# Side-chain preferences of a minibinder against holo-[acyl-carrier-protein] synthase

The binder covers a β-sheet face and an adjoining loop of holo-[acyl-carrier-protein] synthase from Eubacteriales, a surface that mixes aliphatic and aromatic side chains with small polar ones. It is an 86-residue minibinder that meets this surface with its first two helices.

Target sequence: MVKGVGTDIIEISRIKRAIEKTNFINRVFTENEIEYLKNKNVESAAGYFAAKEAVSKALGTGIKGFSFKDIEILKRDGAPYVVLHRGAKKIAEEKEIKNIQISISHCREYAVAFVVMEG

Starting binder: SDAAASREIQRRGESVIRLTVENARNFARAGNALAVELAFAAGSRLVRRVDPELSPEQLRRLQRRGRALERRQGLPRDKAFDDLVR

In silico complex, binder last:
Amino acid sequence: MVKGVGTDIIEISRIKRAIEKTNFINRVFTENEIEYLKNKNVESAAGYFAAKEAVSKALGTGIKGFSFKDIEILKRDGAPYVVLHRGAKKIAEEKEIKNIQISISHCREYAVAFVVMEG
Amino acid sequence: SDAAASREIQRRGESVIRLTVENARNFARAGNALAVELAFAAGSRLVRRVDPELSPEQLRRLQRRGRALERRQGLPRDKAFDDLVR
């Protein structure tokens, strides 16, 4: 049963500017995400940011009561998957979410993430 | 000019359409047919979010291109982006 759907689109240039002007990376991404992203183009970081936004929308809350780091995007066999922590995990448990499917794509201008949560 | 502006609008919309089709393929590979449908619906909304001033004619043009791309990539839905023009 679908429990939530989320999508987000991010301009790559927005992420490029955020990385250059603040400690954005360390505030938004987990250590595992930073290790993965350090050898990737900015489009990948934008994709991961769009993914976190899409997950928060699928939870029904947006980023409220938890941080971007509570939503962790990891890779398995080249495909992204979602691990929820702390406040985000609690919300998912309360909603009886059993499975999260995610897809992330990007080009030079945009990154788009689509999330489906099932119970 | 109007021609330059039209080309820029179309390039942004086409990018969103390509990314939507890519995401739909990923859901199709995962065996989630409903997520494929949801991805196309969401992608149609994202086109309008990127440029809310698209005319009905520009939307139809993008719909045709999105359906052509879906067919060339072998996705199972012939009516992708139906919501784009509604």

All structures and outcomes here come from computation, and no affinity has been measured. Every edit is made in the binder, and each mutant is built on and compared with the running best, initially the starting design.

## 1. Positions 30 and 43

Changing A to G at position 30 and G to E at position 43 is predicted to be strongly deleterious. Neither site, in helices 1 and 2 respectively, holds a steady target contact before or after, so the contacts leave this unexplained. Either edit might disturb the binder's own fold.

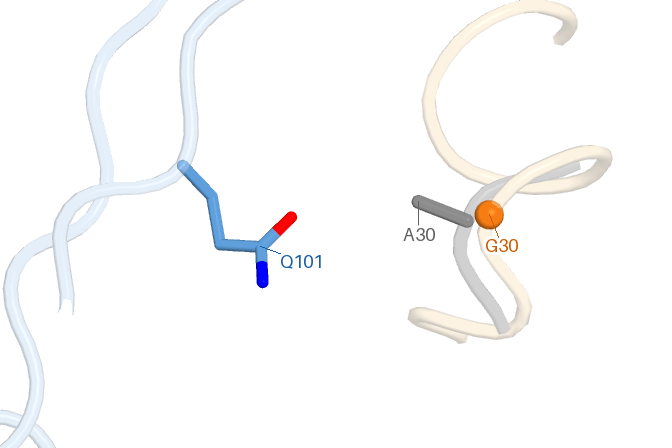
A to G at position 30 is shown near target Q101, with the old residue gray, the new one orange and the target blue. In every panel, a dashed line is a polar contact in that particular model; the text follows the consensus of the predictions, so the two can differ.

## 2. Positions 12 and 42

The mutant with R to G at position 12 and A to F at position 42 is expected to be a much weaker binder. In helix 1, G12 gives up most of the packing against target Y110. In helix 2, F42 trades target T7 and F114 for V5. Either loss could be responsible.

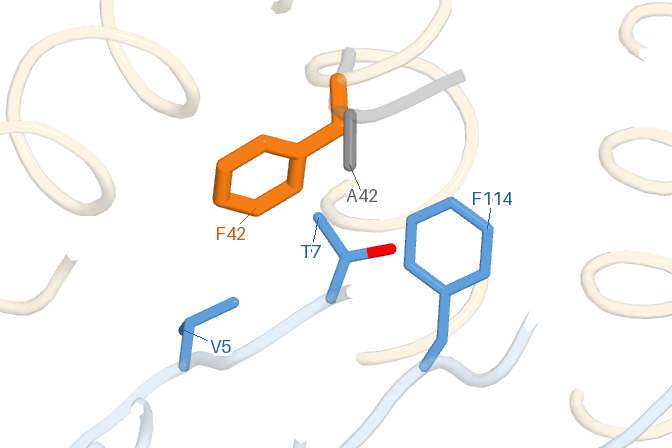
A to F at position 42 is shown with target V5, T7 and F114.

## 3. Positions 32 and 46

Together, N to L at position 32 and L to Q at position 46 are strongly disfavored by the calculation, and the mutant cannot be placed reliably. Loop residue N32 only grazes target Q101 and E118, whereas L46 in helix 2 rests against target T7 and I9, making the polar Q46 the likelier cause.

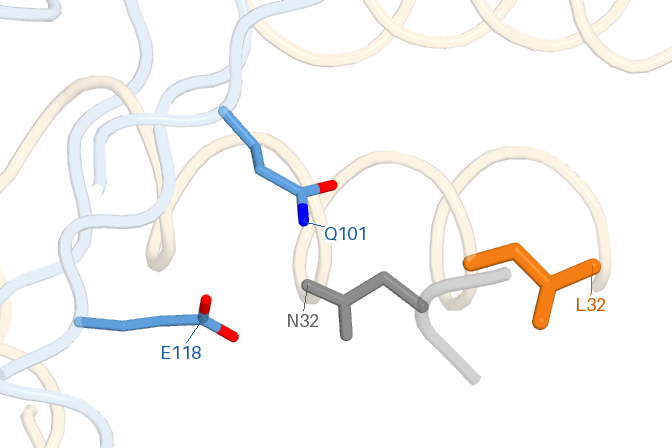
N to L at position 32 is overlaid on the earlier pose beside target Q101 and E118.

## 4. Positions 19 and 49

Combining L to Y at position 19 with R to Y at position 49 is predicted to be highly damaging, with no dependable binding geometry. R49 in helix 2 lies near the like-charged target K57, while L19 in helix 1 nestles among target S105, H106, C107, Y110 and V112. Tyrosine may be too bulky for that niche, though neither edit is isolated.

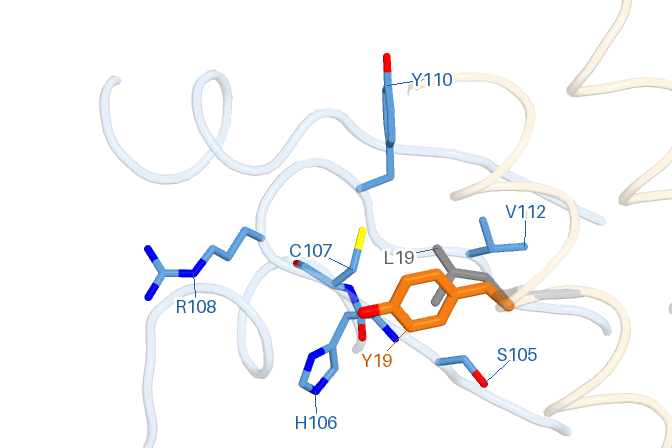
L to Y at position 19 is overlaid on the earlier pose near target S105, C107, Y110 and V112.

## 5. Position 15

The edit S to L at position 15 is expected to enhance affinity. From helix 1, serine touches only target Y110, whereas leucine also reaches C107 and E109, probably burying more surface beside the target's loop. L15 joins the running best.

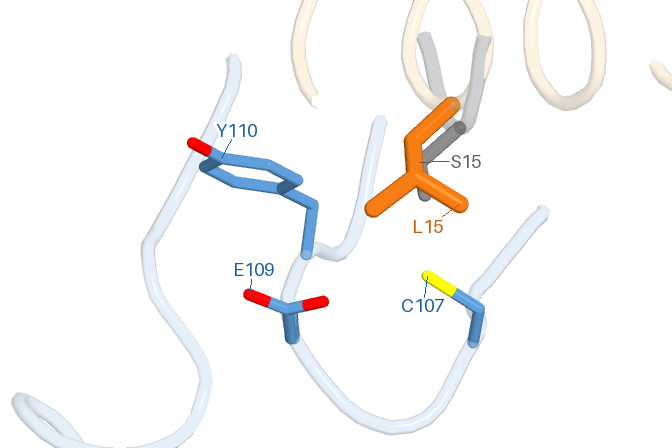
S to L at position 15 is shown with target C107, E109 and Y110.

## 6. Position 23

Changing N to T at position 23 is expected to reduce affinity sharply. N23 in helix 1 forms hydrogen bonds with target S103, S105 and the adjacent backbone. Threonine keeps only a bond to S105 and leans on target F114, and it may offer too little nonpolar surface to offset the lost bonds.

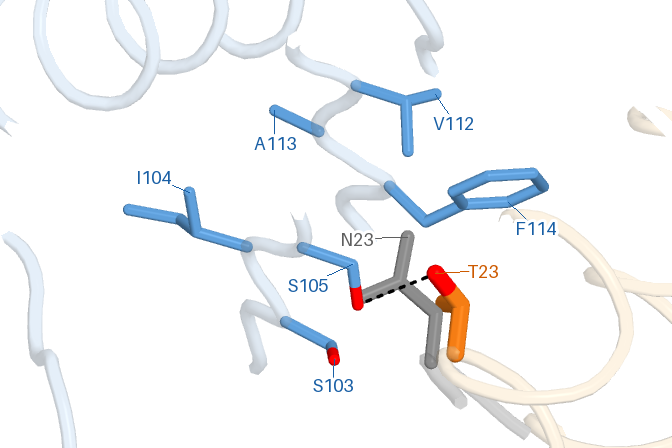
N to T at position 23 is shown with target S103, S105 and F114.

## 7. Positions 42 and 51

The pair A to R at position 42 and D to F at position 51 is predicted to be beneficial. R42 lies against target V5 and T7, where alanine meets T7 and F114. Loop residue F51 brushes target Y110, while D51 has no steady partner. Binder V16 also gains contact with target I9. Neither edit can be credited alone, and both are carried forward.

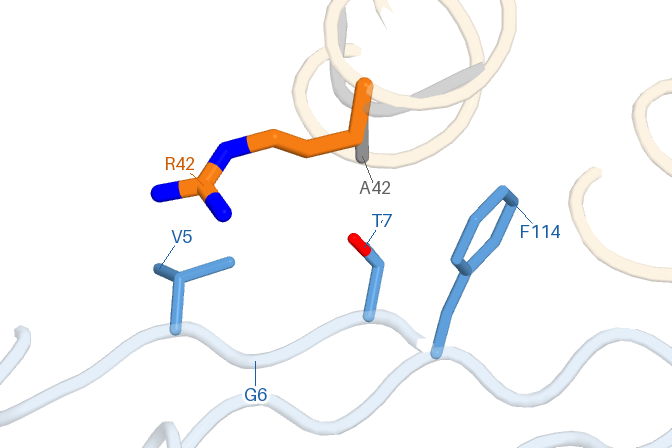
A to R at position 42 is shown with target V5, T7 and F114.

## 8. Position 19

The calculation strongly disfavors L to H at position 19. Leucine sits among target S105, H106, C107, Y110 and V112, but the mutant finds no convincing placement. A flat, polar ring presumably fits this niche poorly.

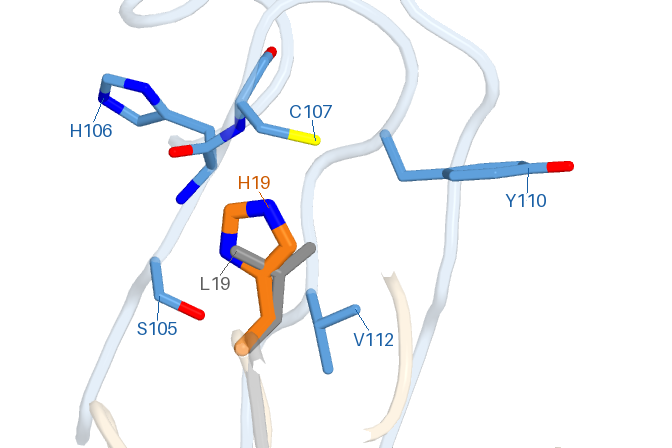
L to H at position 19 is overlaid on the earlier pose near target S105, Y110 and V112.

## 9. Positions 19 and 51

With L to A at position 19 and F to N at position 51, the mutant is expected to be a far weaker binder. Of leucine's partners, A19 retains only target V112, and N51 loses the light touch on target Y110. The underfilled niche at position 19 is the more plausible cause.

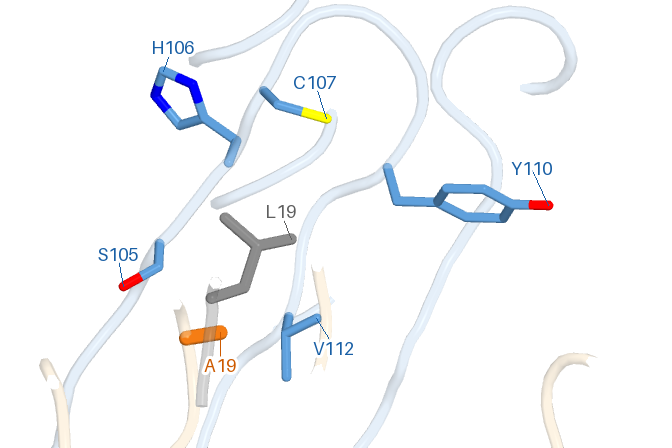
L to A at position 19 is shown with target S105, Y110 and V112.

## 10. Positions 70 and 77

Changing E to A at position 70 and R to S at position 77 is predicted to be advantageous. These sites, in helix 3 and a loop, have no lasting target contact in either form, so the contacts offer no explanation. Both edits enter the running best.

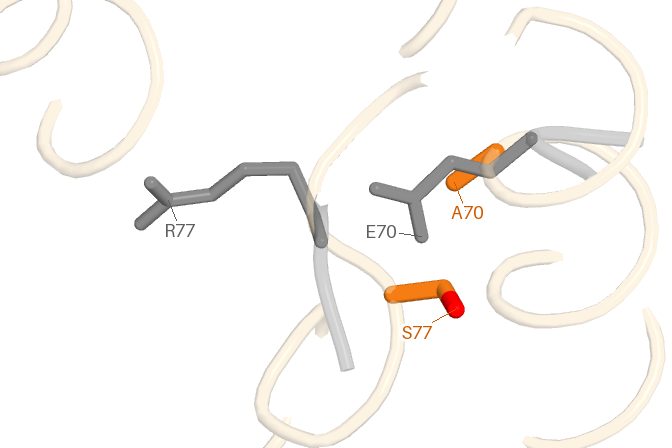
E to A at position 70 and R to S at position 77 are shown, with no target residue near enough to draw.

## 11. Position 12

The edit R to V at position 12 is expected to reduce affinity. Both residues contact target Y110. Arginine's long, cationic side chain may cover the aromatic ring better, and β-branched valine is generally less suited to a helix.

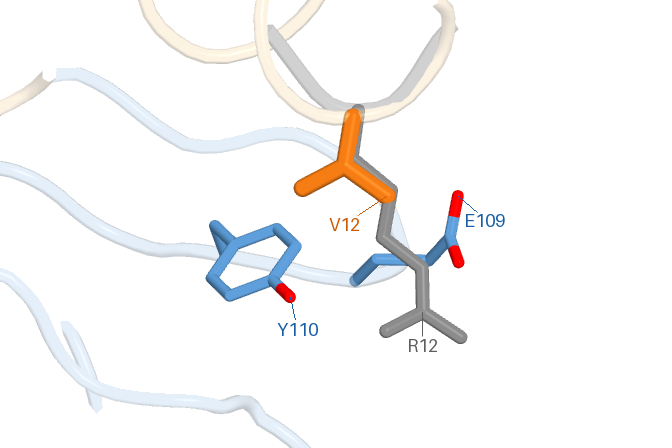
R to V at position 12 is shown with target E109 and Y110.

## 12. Positions 23 and 51

Pairing N to L at position 23 with F to G at position 51 is predicted to be deleterious. L23 exchanges side-chain hydrogen bonds for packing along target S103, I104, S105 and V112. G51 no longer reaches target Y110, and binder V16 and L38 lose target I9 and V116, respectively. The cost cannot be assigned to one edit.

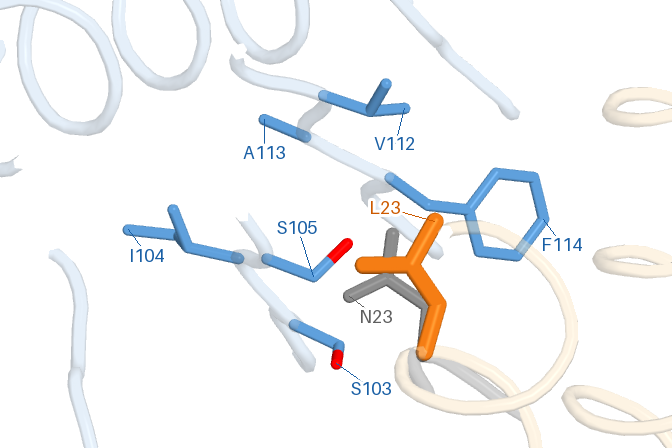
N to L at position 23 is shown with target S103, I104, S105 and V112.

## 13. Position 22

Changing E to H at position 22 is predicted to be neutral. Packing from this helix 1 site against target S105 fades to a glancing touch, suggesting that it contributes little. The running best keeps E22.

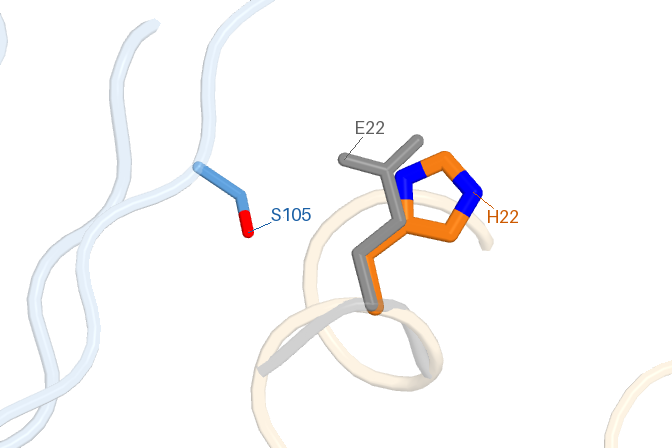
E to H at position 22 is shown with target S105.

## 14. Position 42

The edit R to H at position 42 is predicted to be tolerated. In the running best, R42 contacts target V5, T7 and F114. Histidine retains V5 and F114, which appears sufficient, but it is not carried forward.

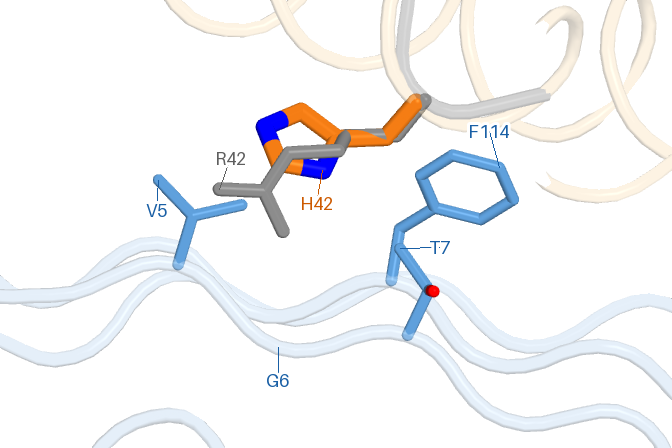
R to H at position 42 is shown with target V5, T7 and F114.

## 15. Positions 32 and 39

Together, N to H at position 32 and A to S at position 39 are expected to leave affinity about unchanged. H32 turns a faint contact with target Q101 into packing and a hydrogen bond. S39 in helix 2, small like alanine, still meets target F114. Neither edit is kept.

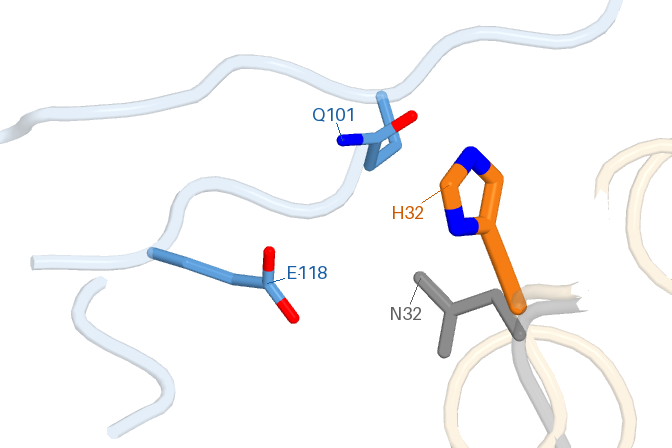
N to H at position 32 is shown with target Q101 and E118.

## 16. Position 19

The edit L to I at position 19 is disfavored by the calculation. Isoleucine touches the same target residues, but the backbone hydrogen bond to target S105 disappears, as does the bond from binder N23 to target I104. Branching nearer the backbone may shift how helix 1 sits.

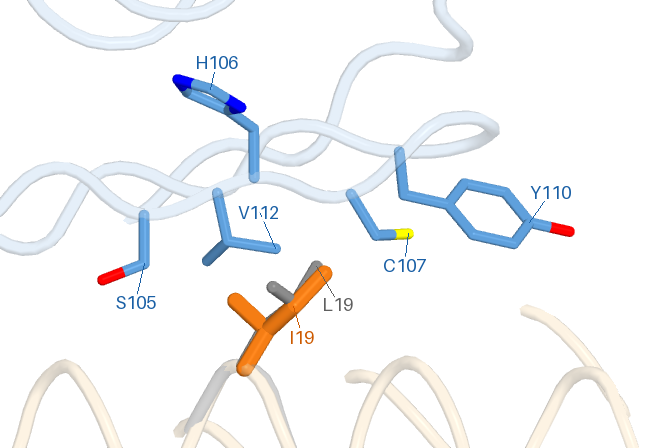
L to I at position 19 is shown with target S105, Y110 and V112.

## 17. Position 42

Changing R to E at position 42 is predicted to be neutral. Glutamate preserves packing against target V5 and F114 and now forms a hydrogen bond with T7. Charge therefore seems unimportant here, and R42 stays.

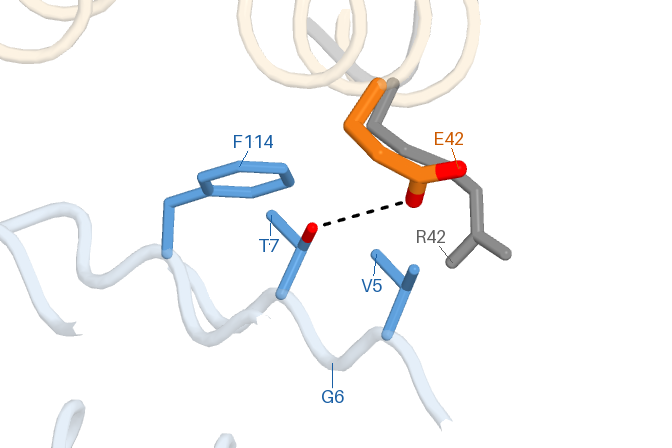
R to E at position 42 is shown with target V5, T7 and F114.

## 18. Positions 39 and 42

The combination of A to G at position 39 and R to V at position 42 is predicted to be severely damaging, and no trustworthy complex emerges. Both original residues contact target F114. Glycine and valine form helices less readily and may unsettle helix 2, but their effects are not separated.

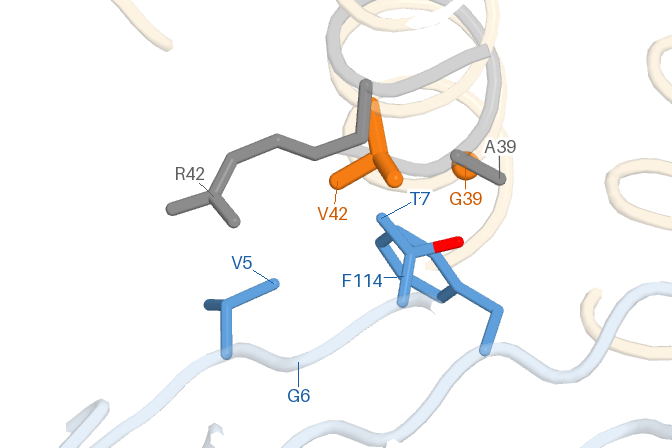
R to V at position 42 and A to G at position 39 are overlaid on the earlier pose near target V5, T7 and F114.

## 19. Position 23

The edit N to I at position 23 is predicted to be tolerated. Isoleucine loses asparagine's side-chain hydrogen bonds but lies against target S103, V112 and F114, with a backbone bond to S103. Nonpolar packing apparently compensates. The running best retains N23.

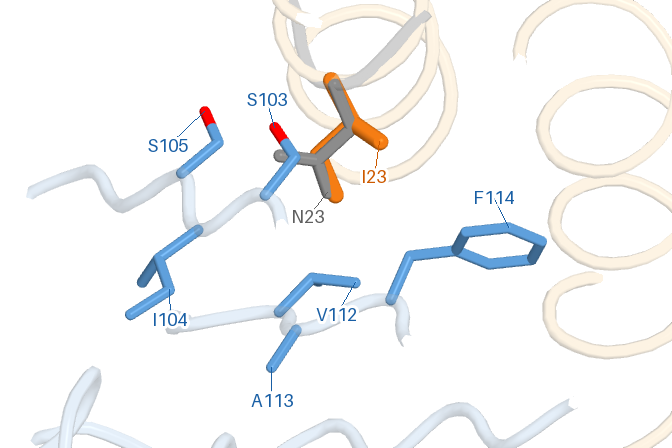
N to I at position 23 is shown with target S103, V112 and F114.

## The overall best and what the target wants

Mutant 10 is the overall best and is expected to be a much stronger binder than the start. It carries L15, R42, F51, A70 and S77.

Final binder: SDAAASREIQRRGELVIRLTVENARNFARAGNALAVELAFARGSRLVRRVFPELSPEQLRRLQRRGRALARRQGLPSDKAFDDLVR

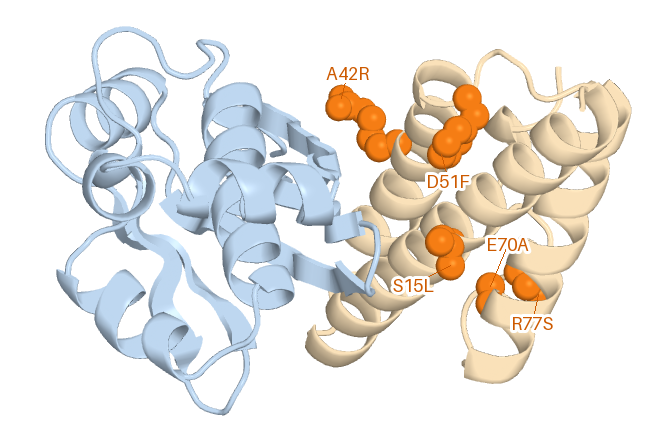
The final complex is shown with the target pale blue, the binder pale orange and side chains that differ from the start as orange spheres.

On binder helix 1, the predictions favor leucine at position 19, in the niche lined by target S105, H106, C107, Y110 and V112, where even isoleucine falls short. They prefer leucine to serine at position 15 and arginine to valine at position 12, both against target Y110. Position 23 can use either asparagine's hydrogen bonds or isoleucine's packing, but threonine is disfavored. The modelled interface also includes binder V16 on target I9, binder F27 on target F114 and a salt bridge from binder R11 to target E109, none tested by an edit.

On binder helix 2, the predictions favor continued coverage of target V5, T7, I9 and F114. Position 42 accepts arginine, histidine or glutamate. Paired edits suggest, less firmly, alanine or serine at position 39 and a nonpolar residue at position 46.

The predictions argue chiefly against reshaping or shrinking binder L19. They also suggest avoiding new glycines in the two contacting helices, although each comes with a second edit.